Nanobody mutations against a bacterial DUF2267 protein: what each one does at the interface

The target is a DUF2267 domain-containing protein from bacteria.

Target sequence: MAEDRDPQRRSGAPQDEEHAEERRELSIEERRARRSAMRASQTYARFIDHLCDRGGMSPSVAQQAAVSVLCGLEQRIQAEESQDLEAQLPRKLTELLHRCERHDADPRPSKFGRDELLKLVGEDLALNPDAVEPVVRAVMDAVRHQISEGEAEDVSAQLPADIRHLWLPTM

Starting nanobody, with residues counted straight along the chain: QVQLQESGGGLVQAGGSLRLSCAASGNTEDIFSPGWYRQAPGKEREFVAGINKEQENYADSVKGRFTISRDNAKNTVYLQMNSLKPEDTAVYYCAAYDRVRFRRYWGQGTQVTVSS

Folding the sequences together gives this model.
């Protein structure tokens, strides 16, 4: 029995169980990393499911919508706040977010408001502009459900009023 | 990288039809949300039609007259434009989003002119 400290573990076993294992088993650190990755995957899946349900979109559209909206949102809050926000979001989402070219643009674009945010998201999704606001609201709602109320308030305080209106709950 | 090439623009009488094509080349397997946009002189670029996944979306001004379609085997997106009006005169742009690199690609545009 036993883990990664010894040779045969795991595979060969891993599984179990077979090797069985003298120390073909995973190390304590490897086990922790596996559990962390599994939780992160489940958290991301729950975020996407929430967004699909509330926004009426497929998982691939939901993923793109989330990245596009967060990419724009984080351009309107301070970098320190972006770090705090991302610490509470699913890691897979934040990894995808950092692939967005606009996210890390240098120099940063001119300050923009609601209309430009909706335009950019709509173009990323090939949506009629009139259909974009519900999608943006659904993403922001899903984000708020993932983070603390204190973090949601901190984000709100940094947003211009027209974007803050999209961020705040409609009820 | 992805390159987009539009074709099929030209001069046509009101009431006529044109079919625009947008051929994609390069790493096309990850293209997401292809669409058509247009820009008339002195105006902002506006959405015409798009596909995201299996849903087609249209601007109100073109519903019933324009049809977007996609041929994945040819990596080409089409815009069938029927019942053209002088107000449809514009440069038409194809666009698509690369969901691996999270960037948008645009074609160079093709002119459509609808005469009375």

Every structure and every outcome below comes from computation; nothing here was measured at the bench.

1. Predicted affinity for the target after methionine in place of Pro34: improved. This CDR1 residue only grazes the target's Ala126, and methionine does the same, so the local contacts don't explain the gain. The differences are elsewhere in the binder: Phe32 now reaches target Leu125, Asn57 reaches Leu127 and Arg104 reaches Leu120, while Ser33 lets go of Leu125. The mutation is kept, and this mutant becomes the current lead.

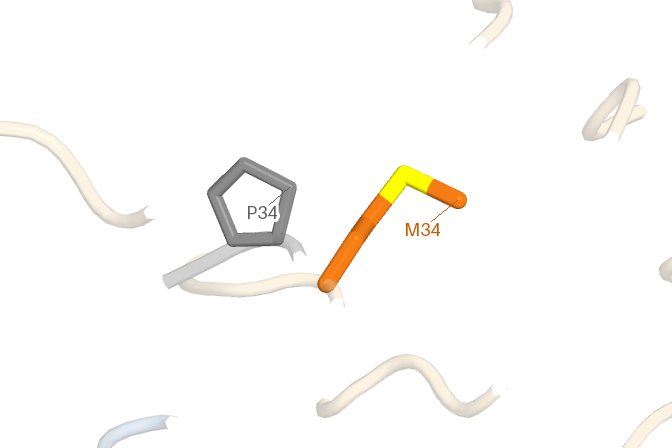
Close-up of methionine in place of Pro34, with the old side chain gray and the new one orange; target residues are blue in these views, but none is close enough to be drawn here. Throughout, dashed lines are the polar contacts of just the one model drawn; the text counts only contacts that most of the models share.

2. It is through aspartate in place of Lys53 (CDR2), tyrosine in place of Val100 and tyrosine in place of Phe102 (both CDR3) that the binder is modified, and its predicted affinity for the target rises. Lys53 makes only slight contact with target Ser60, whereas Asp53 hydrogen-bonds to it. Position 100 stays at the edge of target Arg99. Phe102 sits against Val67, Arg99 and Cys100; Tyr102 keeps those, adds Gln64 and Leu96, and hydrogen-bonds to Gln63. In exchange, the binder's Tyr97 loses Gln64 and Arg104 loses Leu120. The added polar groups probably help, but the three mutations can't be separated. All three carry forward in the new current lead.

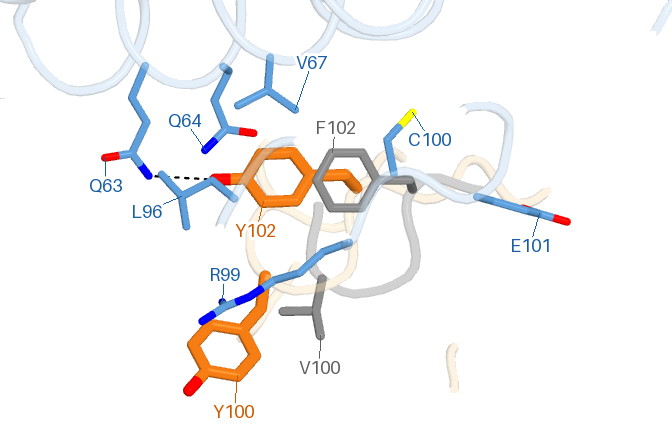
Close-up of tyrosine in place of Phe102 and of Val100, with target Gln63, Gln64, Val67, Leu96, Arg99, Cys100 and Glu101.

3. With lysine in place of Glu54, phenylalanine in place of Tyr58 (both CDR2) and proline in place of Arg103 (CDR3), the binder is predicted to underperform the current lead. Glu54 touches target Met57, Ser58 and Val61 and hydrogen-bonds to Ser58; Lys54 holds onto nothing. Position 58 keeps its backbone hydrogen bond to Asn128. Arg103 forms a salt bridge with target Glu101, while Pro103 rests on Asp124 instead. Binder Tyr102 and Trp106 also lose contacts, though Asn52 and Asp53 pick some up. Proline has no charge to offer Glu101, which may be part of the cost. The lead stays as it was.

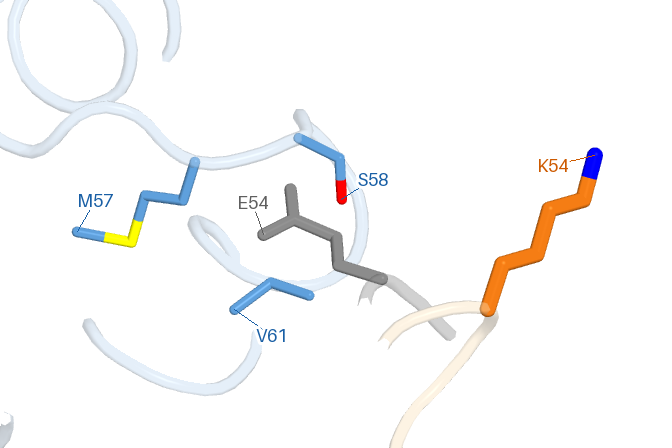
Close-up of lysine in place of Glu54, with target Met57, Ser58 and Val61.

4. The binder bearing tyrosine in place of Phe32 (CDR1), asparagine in place of Glu54 (CDR2) and leucine in place of Arg99 (CDR3) is predicted to engage the target less tightly than the current lead does. Phe32 lies against target Val61, Gln64 and Leu125; Tyr32 keeps only Gln64. Asn54 loses everything Glu54 held. Position 99 gives up its backbone hydrogen bond to Gln64 for one to the target's own Arg99. Asp53 gains a hydrogen bond to Ser58, which evidently doesn't compensate. Tyrosine's extra polarity may suit the greasy Val61 and Leu125 less well. None of the three is kept.

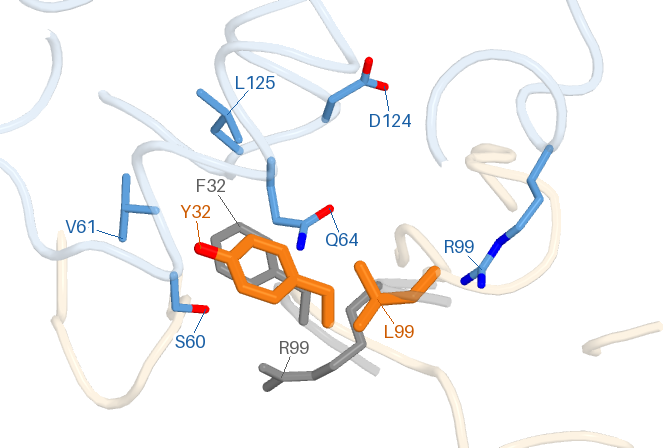
Close-up of tyrosine in place of Phe32 and leucine in place of Arg99, with target Ser60, Val61, Gln64, Arg99, Asp124 and Leu125.

5. Interface score for lysine in place of Tyr102, lysine in place of Arg103 and histidine in place of Arg104 (all CDR3) against the target: predicted to be about equal to that of the current lead. Tyr102 gives up its hydrogen bond to Gln63 and its contacts with Gln64, Val67 and Leu96; Lys102 keeps Arg99 and Cys100 and hydrogen-bonds to the backbone of Leu96. Lys103 still touches target Glu101 but without the salt bridge. Arg104 has salt bridges to Glu123 and Asp124; His104 swaps them for hydrogen bonds to Asp124 while still touching Glu123. The polar replacements perhaps make up for what is lost. With no gain, the lead stays.

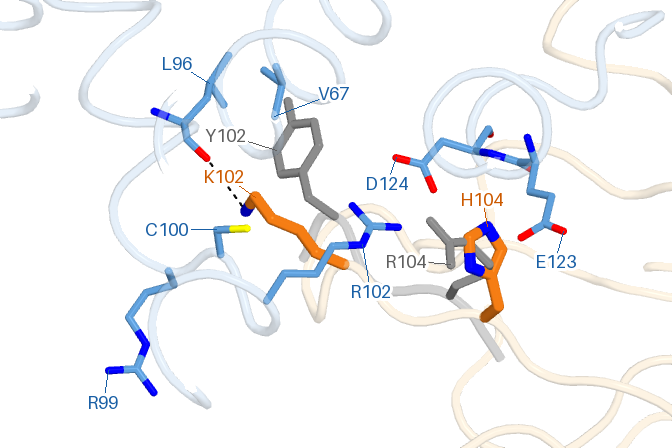
Close-up of lysine in place of Tyr102 and histidine in place of Arg104, with target Val67, Leu96, Arg99, Cys100, Arg102, Glu123 and Asp124.

6. If lysine in place of Tyr102 and proline in place of Arg104 are introduced into the binder's CDR3, binding to the target is predicted to weaken. Lys102 leaves the Val67, Leu96 and Cys100 surface and lies against target Glu101. Pro104 makes no lasting contact, so the salt bridges to Glu123 and Asp124 and the hydrogen bond to the backbone of Leu120 all go. The likely reason is that an uncharged proline can't answer that acidic pair, though the two mutations aren't isolated. The lead is unchanged.

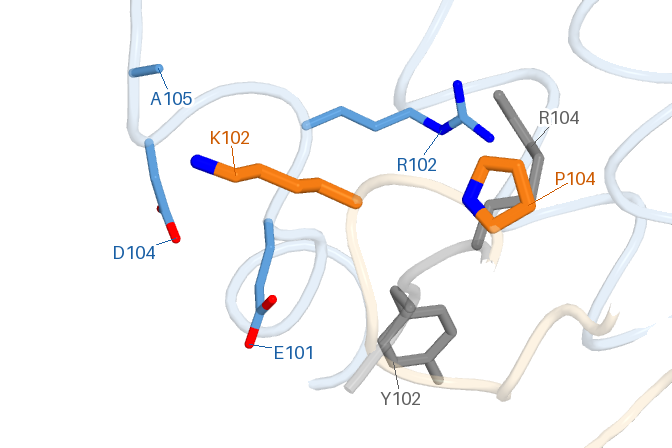
Close-up of lysine in place of Tyr102 and proline in place of Arg104, the old binder laid onto the new pose, with target Glu101, Arg102, Asp104 and Ala105.

7. Predicted affinity for the target after lysine in place of Tyr97, histidine in place of Arg99 and leucine in place of Tyr102 (all CDR3): greatly reduced. Lys97 trades Tyr97's hydrogen bond to target Asp124 for a salt bridge, but sits near the like-charged target Arg102. His99 loses the backbone hydrogen bond to Gln64. Leu102 abandons Tyr102's whole set of neighbors for Ser68 and Asp124, and binder Arg104 loses its own salt bridge to Asp124. Leucine, smaller and without a ring or hydroxyl, may not hold the old site. The lead stands.

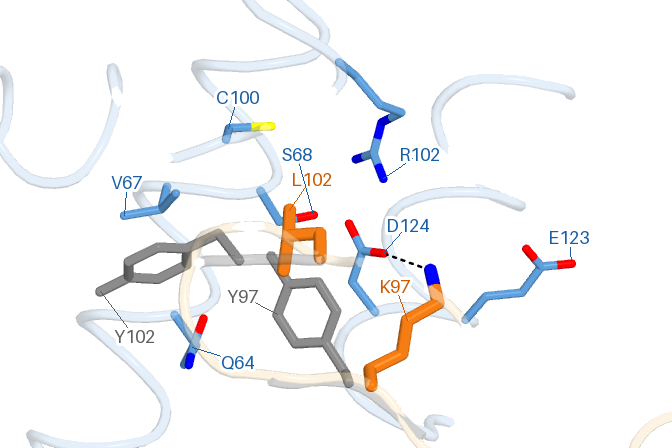
Close-up of leucine in place of Tyr102 and lysine in place of Tyr97, with target Gln64, Val67, Ser68, Cys100, Arg102, Glu123 and Asp124.

8. It is through isoleucine in place of Glu54 that the binder is modified, and its predicted affinity for the target falls. This is CDR2 again, and a single mutation. Ile54 still touches target Ser58 and Val61 but loses Met57 and both hydrogen bonds to Ser58. A bulky, greasy side chain may simply be a poor neighbor for the polar Ser58. Glu54 stays.

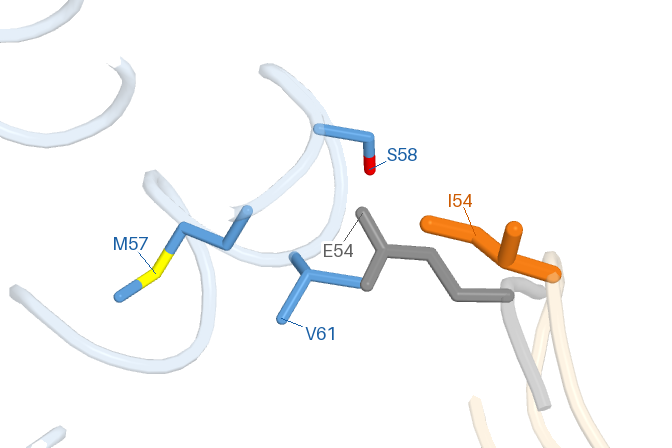
Close-up of isoleucine in place of Glu54, with target Met57, Ser58 and Val61.

9. With alanine in place of Glu54, the binder is predicted to match the current lead, near enough. Ala54 keeps only slight contact with target Ser58 and Val61, and the hydrogen bonds to Ser58 are gone. The contacts don't explain why losing so much costs so little, but it suggests that those hydrogen bonds aren't essential. With no gain, Glu54 remains in the lead.

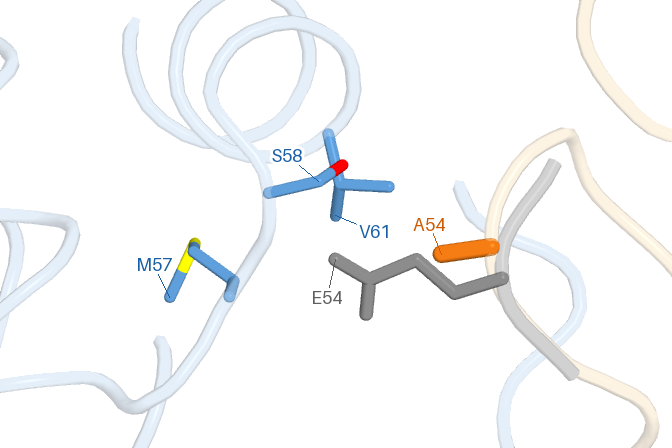
Close-up of alanine in place of Glu54, with target Met57, Ser58 and Val61.

10. The binder bearing proline in place of Gly50, leucine in place of Ile51 (both CDR2) and histidine in place of Tyr97 (CDR3) is predicted to engage the target less tightly than the current lead does. Positions 50 and 51 lie at the fringe of target Ala126; proline stays there and leucine loses touch. His97 looks fine locally, hydrogen-bonding to both Gln64 and Asp124. The losses are elsewhere: Phe32 leaves Leu125, and Asn52 and Glu54 lose hydrogen bonds to the backbones of Leu125 and Ser58. Those losses fit the result, but don't say which mutation is behind it. The lead is kept.

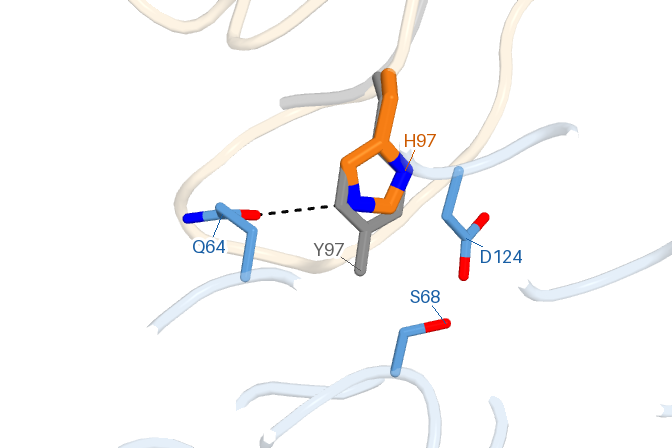
Close-up of histidine in place of Tyr97, with target Gln64, Ser68 and Asp124.

11. Interface score for tryptophan in place of Ser33 (CDR1) and lysine in place of Arg99 (CDR3) against the target: predicted to be far worse than that of the current lead. Trp33 keeps Ser33's hydrogen bond to the backbone of Asp124 and adds contact with Asp124 and Ala126. Lys99 loses the backbone hydrogen bond to Gln64. Around them, Phe32 leaves Leu125, Phe47 leaves Pro129 and Asn52 loses its hydrogen bond to the backbone of Leu125. Tryptophan's bulk may be crowding its neighbors out. The lead stays.

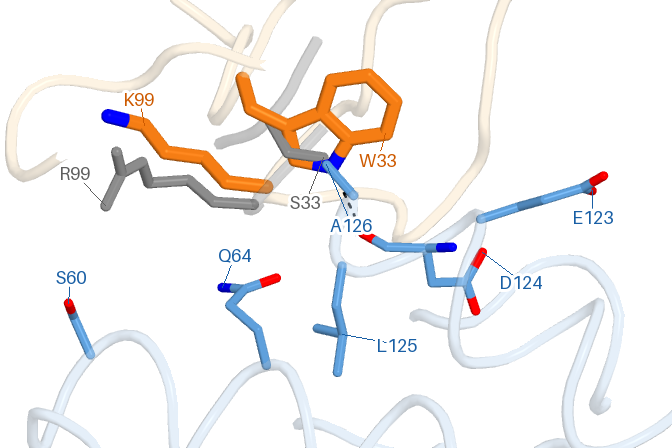
Close-up of tryptophan in place of Ser33 and lysine in place of Arg99, with target Ser60, Gln64, Glu123, Asp124, Leu125 and Ala126.

12. If leucine in place of Ile51, phenylalanine in place of Asn57 (both CDR2) and tyrosine in place of Arg99 (CDR3) are introduced into the binder, binding to the target is predicted to weaken severely. Before the change, Ile51 skims Ala126, Asn57 rests on Leu127 and residue 99 makes its backbone hydrogen bond to Gln64. The mutant has no trustworthy modelled pose, so its new contacts can't be read and no cause can be assigned. The lead stays.

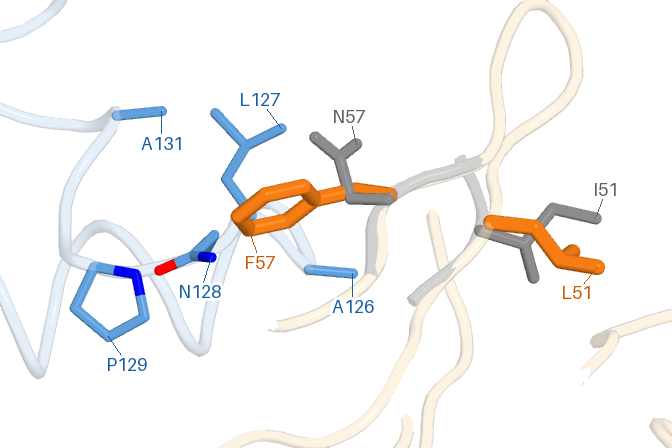
Close-up of phenylalanine in place of Asn57 and leucine in place of Ile51, laid onto the earlier design's pose, with target Ala126, Leu127, Asn128, Pro129 and Ala131.

13. Predicted affinity for the target after methionine in place of Ser33 (CDR1) and phenylalanine in place of Tyr102 (CDR3): greatly reduced. Met33 still touches target Leu125 but loses the hydrogen bond to the backbone of Asp124. Phe102 keeps all of Tyr102's neighbors except the hydrogen bond to Gln63. Glu54 and Arg104 each lose a hydrogen bond to the target backbone too. Both mutations remove a hydroxyl, which probably contributes, in unknown shares. Neither is kept.

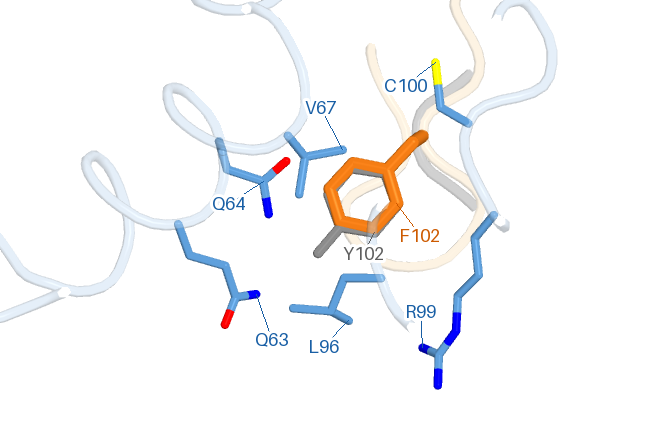
Close-up of phenylalanine in place of Tyr102, with target Gln63, Gln64, Val67, Leu96, Arg99 and Cys100.

14. It is through leucine in place of Phe32 (CDR1) and arginine in place of Tyr102 (CDR3) that the binder is modified, and its predicted affinity for the target falls steeply. Leu32 keeps Gln64 but loses Val61 and Leu125. Arg102 stays on Val67, Arg99 and Cys100 but loses Gln64, Leu96 and the hydrogen bond to Gln63. Leucine, being smaller than phenylalanine, probably covers too little here. The lead is unchanged.

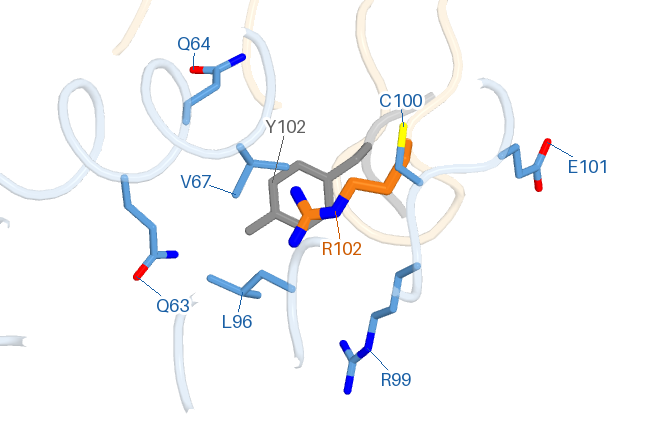
Close-up of arginine in place of Tyr102, with target Gln63, Gln64, Val67, Leu96, Arg99, Cys100 and Glu101.

15. With isoleucine in place of Glu56 (CDR2) and glycine in place of Arg99 (CDR3), the binder is predicted to outperform the current lead. Position 56 has no lasting contact before or after. Gly99 keeps the backbone hydrogen bond to target Gln64, which needs no side chain. Arg104 regains Leu120, while Glu54 loses its hydrogen bond to the backbone of Ser58 and Arg45 comes near the like-charged Lys119. These contacts don't fully explain the gain. Both mutations are kept in the new current lead.

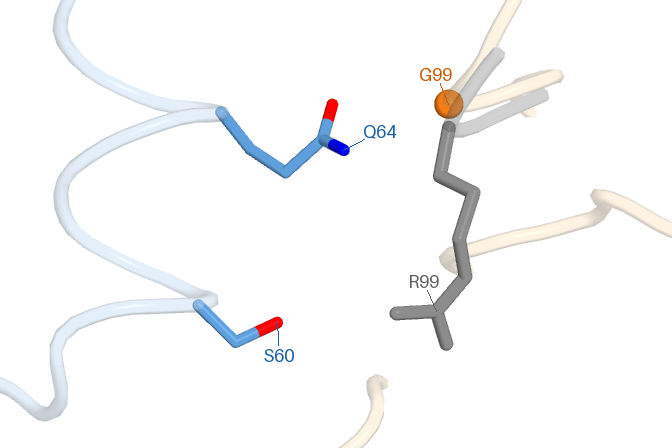
Close-up of glycine in place of Arg99, with target Ser60 and Gln64.

16. The binder bearing proline in place of Gly50 is predicted to engage the target less tightly than the current lead does. Tested alone this time, the CDR2 proline makes fuller contact with target Ala126 than glycine does, yet Glu54 loses Ser58. The larger residue may be disturbing its surroundings by more than its own contact repays. Gly50 stays.

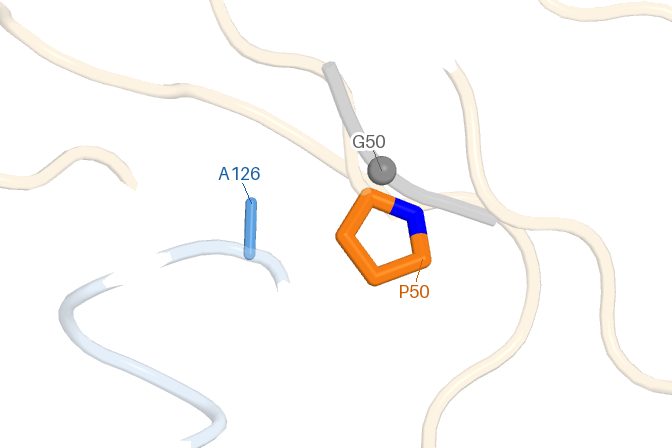
Close-up of proline in place of Gly50, with target Ala126.

17. Interface score for leucine in place of Phe32 (CDR1), glutamine in place of Gly99 and lysine in place of Arg104 (both CDR3) against the target: predicted to be worse than that of the current lead. Leu32 again keeps only Gln64. Gln99 loses the backbone hydrogen bond to Gln64. Lys104 preserves the salt bridges to Glu123 and Asp124 but loses Leu120 entirely. New hydrogen bonds from Asn52 to Gln64 and from Asp53 to Ser58 don't make up the difference. Keeping the charge at 104 is apparently not enough to rescue this combination. The lead stays.

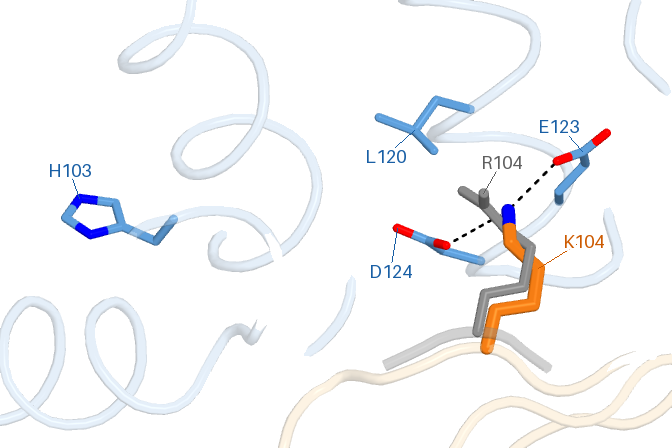
Close-up of lysine in place of Arg104, with target His103, Leu120, Glu123 and Asp124.

18. If serine in place of Asn57 (CDR2) and serine in place of Tyr102 (CDR3) are introduced into the binder, binding to the target is predicted to weaken. Ser57 still touches Leu127 and moves its hydrogen bond from the backbone of Ala126 to that of Asn128. Ser102 keeps only Cys100, losing Val67, Leu96 and Arg99, and gains a backbone hydrogen bond to target Arg102. Serine is probably too small to cover the surface that tyrosine does. Neither mutation is kept.

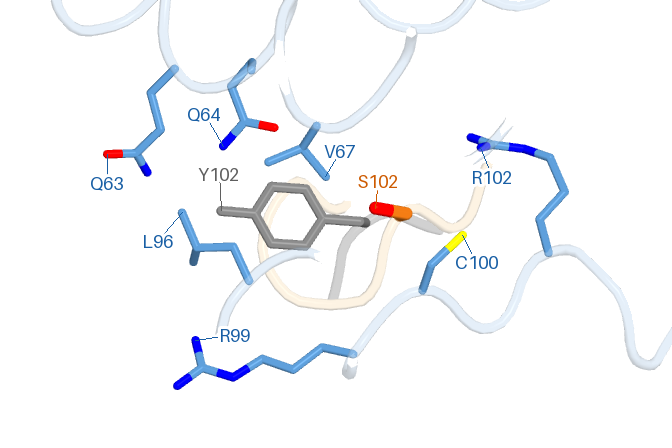
Close-up of serine in place of Tyr102, with target Gln63, Gln64, Val67, Leu96, Arg99, Cys100 and Arg102.

The best design overall is therefore the lead from mutant 15, carrying Met34, Asp53, Ile56, Gly99, Tyr100 and Tyr102. It is predicted to bind far better than the starting nanobody.

Final sequence: QVQLQESGGGLVQAGGSLRLSCAASGNTEDIFSMGWYRQAPGKEREFVAGINDEQINYADSVKGRFTISRDNAKNTVYLQMNSLKPEDTAVYYCAAYDGYRYRRYWGQGTQVTVSS

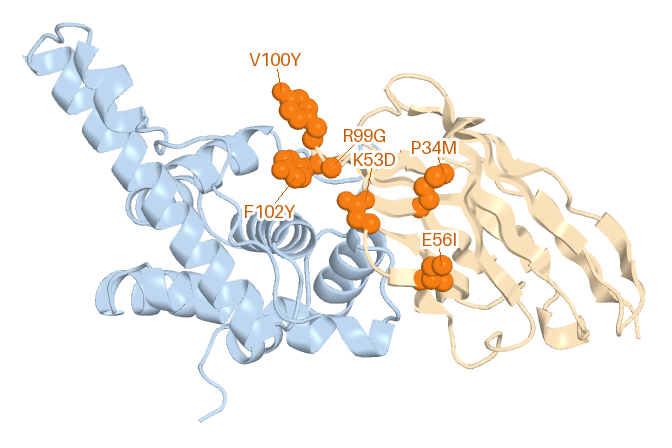
The whole final complex, target pale blue and binder pale orange, with the side chains that differ from the start as orange spheres.

What does this target want from a binder? The predictions favor basic side chains facing its acidic residues: Arg104 toward Glu123 and Asp124, and Arg103 toward Glu101. Proline at either position appears only in weaker mutants, while a mutant with His104 and Lys103 holds level.

At position 102 they favor tyrosine, set against Val67, Leu96, Arg99 and Cys100. Leucine, phenylalanine, arginine and serine all appear in losing combinations, and lysine gives one level result and one loss. At 32, phenylalanine suits Val61, Gln64 and Leu125; tyrosine and leucine both come with losses. Ser33 is best left small and able to hydrogen-bond to the backbone of Asp124, since the tryptophan and methionine mutants both fall far behind. All of these come from combined mutations, so the blame stays shared.

Single mutations speak more clearly. Proline at 50 hurts, so keep glycine. Isoleucine at 54 hurts but alanine doesn't, so glutamate there is useful rather than essential. Methionine at 34 helps, for reasons the contacts don't show.

At 99, glycine is enough to keep the backbone hydrogen bond to Gln64, and every larger replacement tried sits in a losing mutant. Asp53, which hydrogen-bonds to Ser60, is also worth keeping, though it arrived with two other mutations. Above all, avoid judging a mutation by its own new contacts: Trp33 and Pro50 both gain some, and both mutants are predicted to bind less well.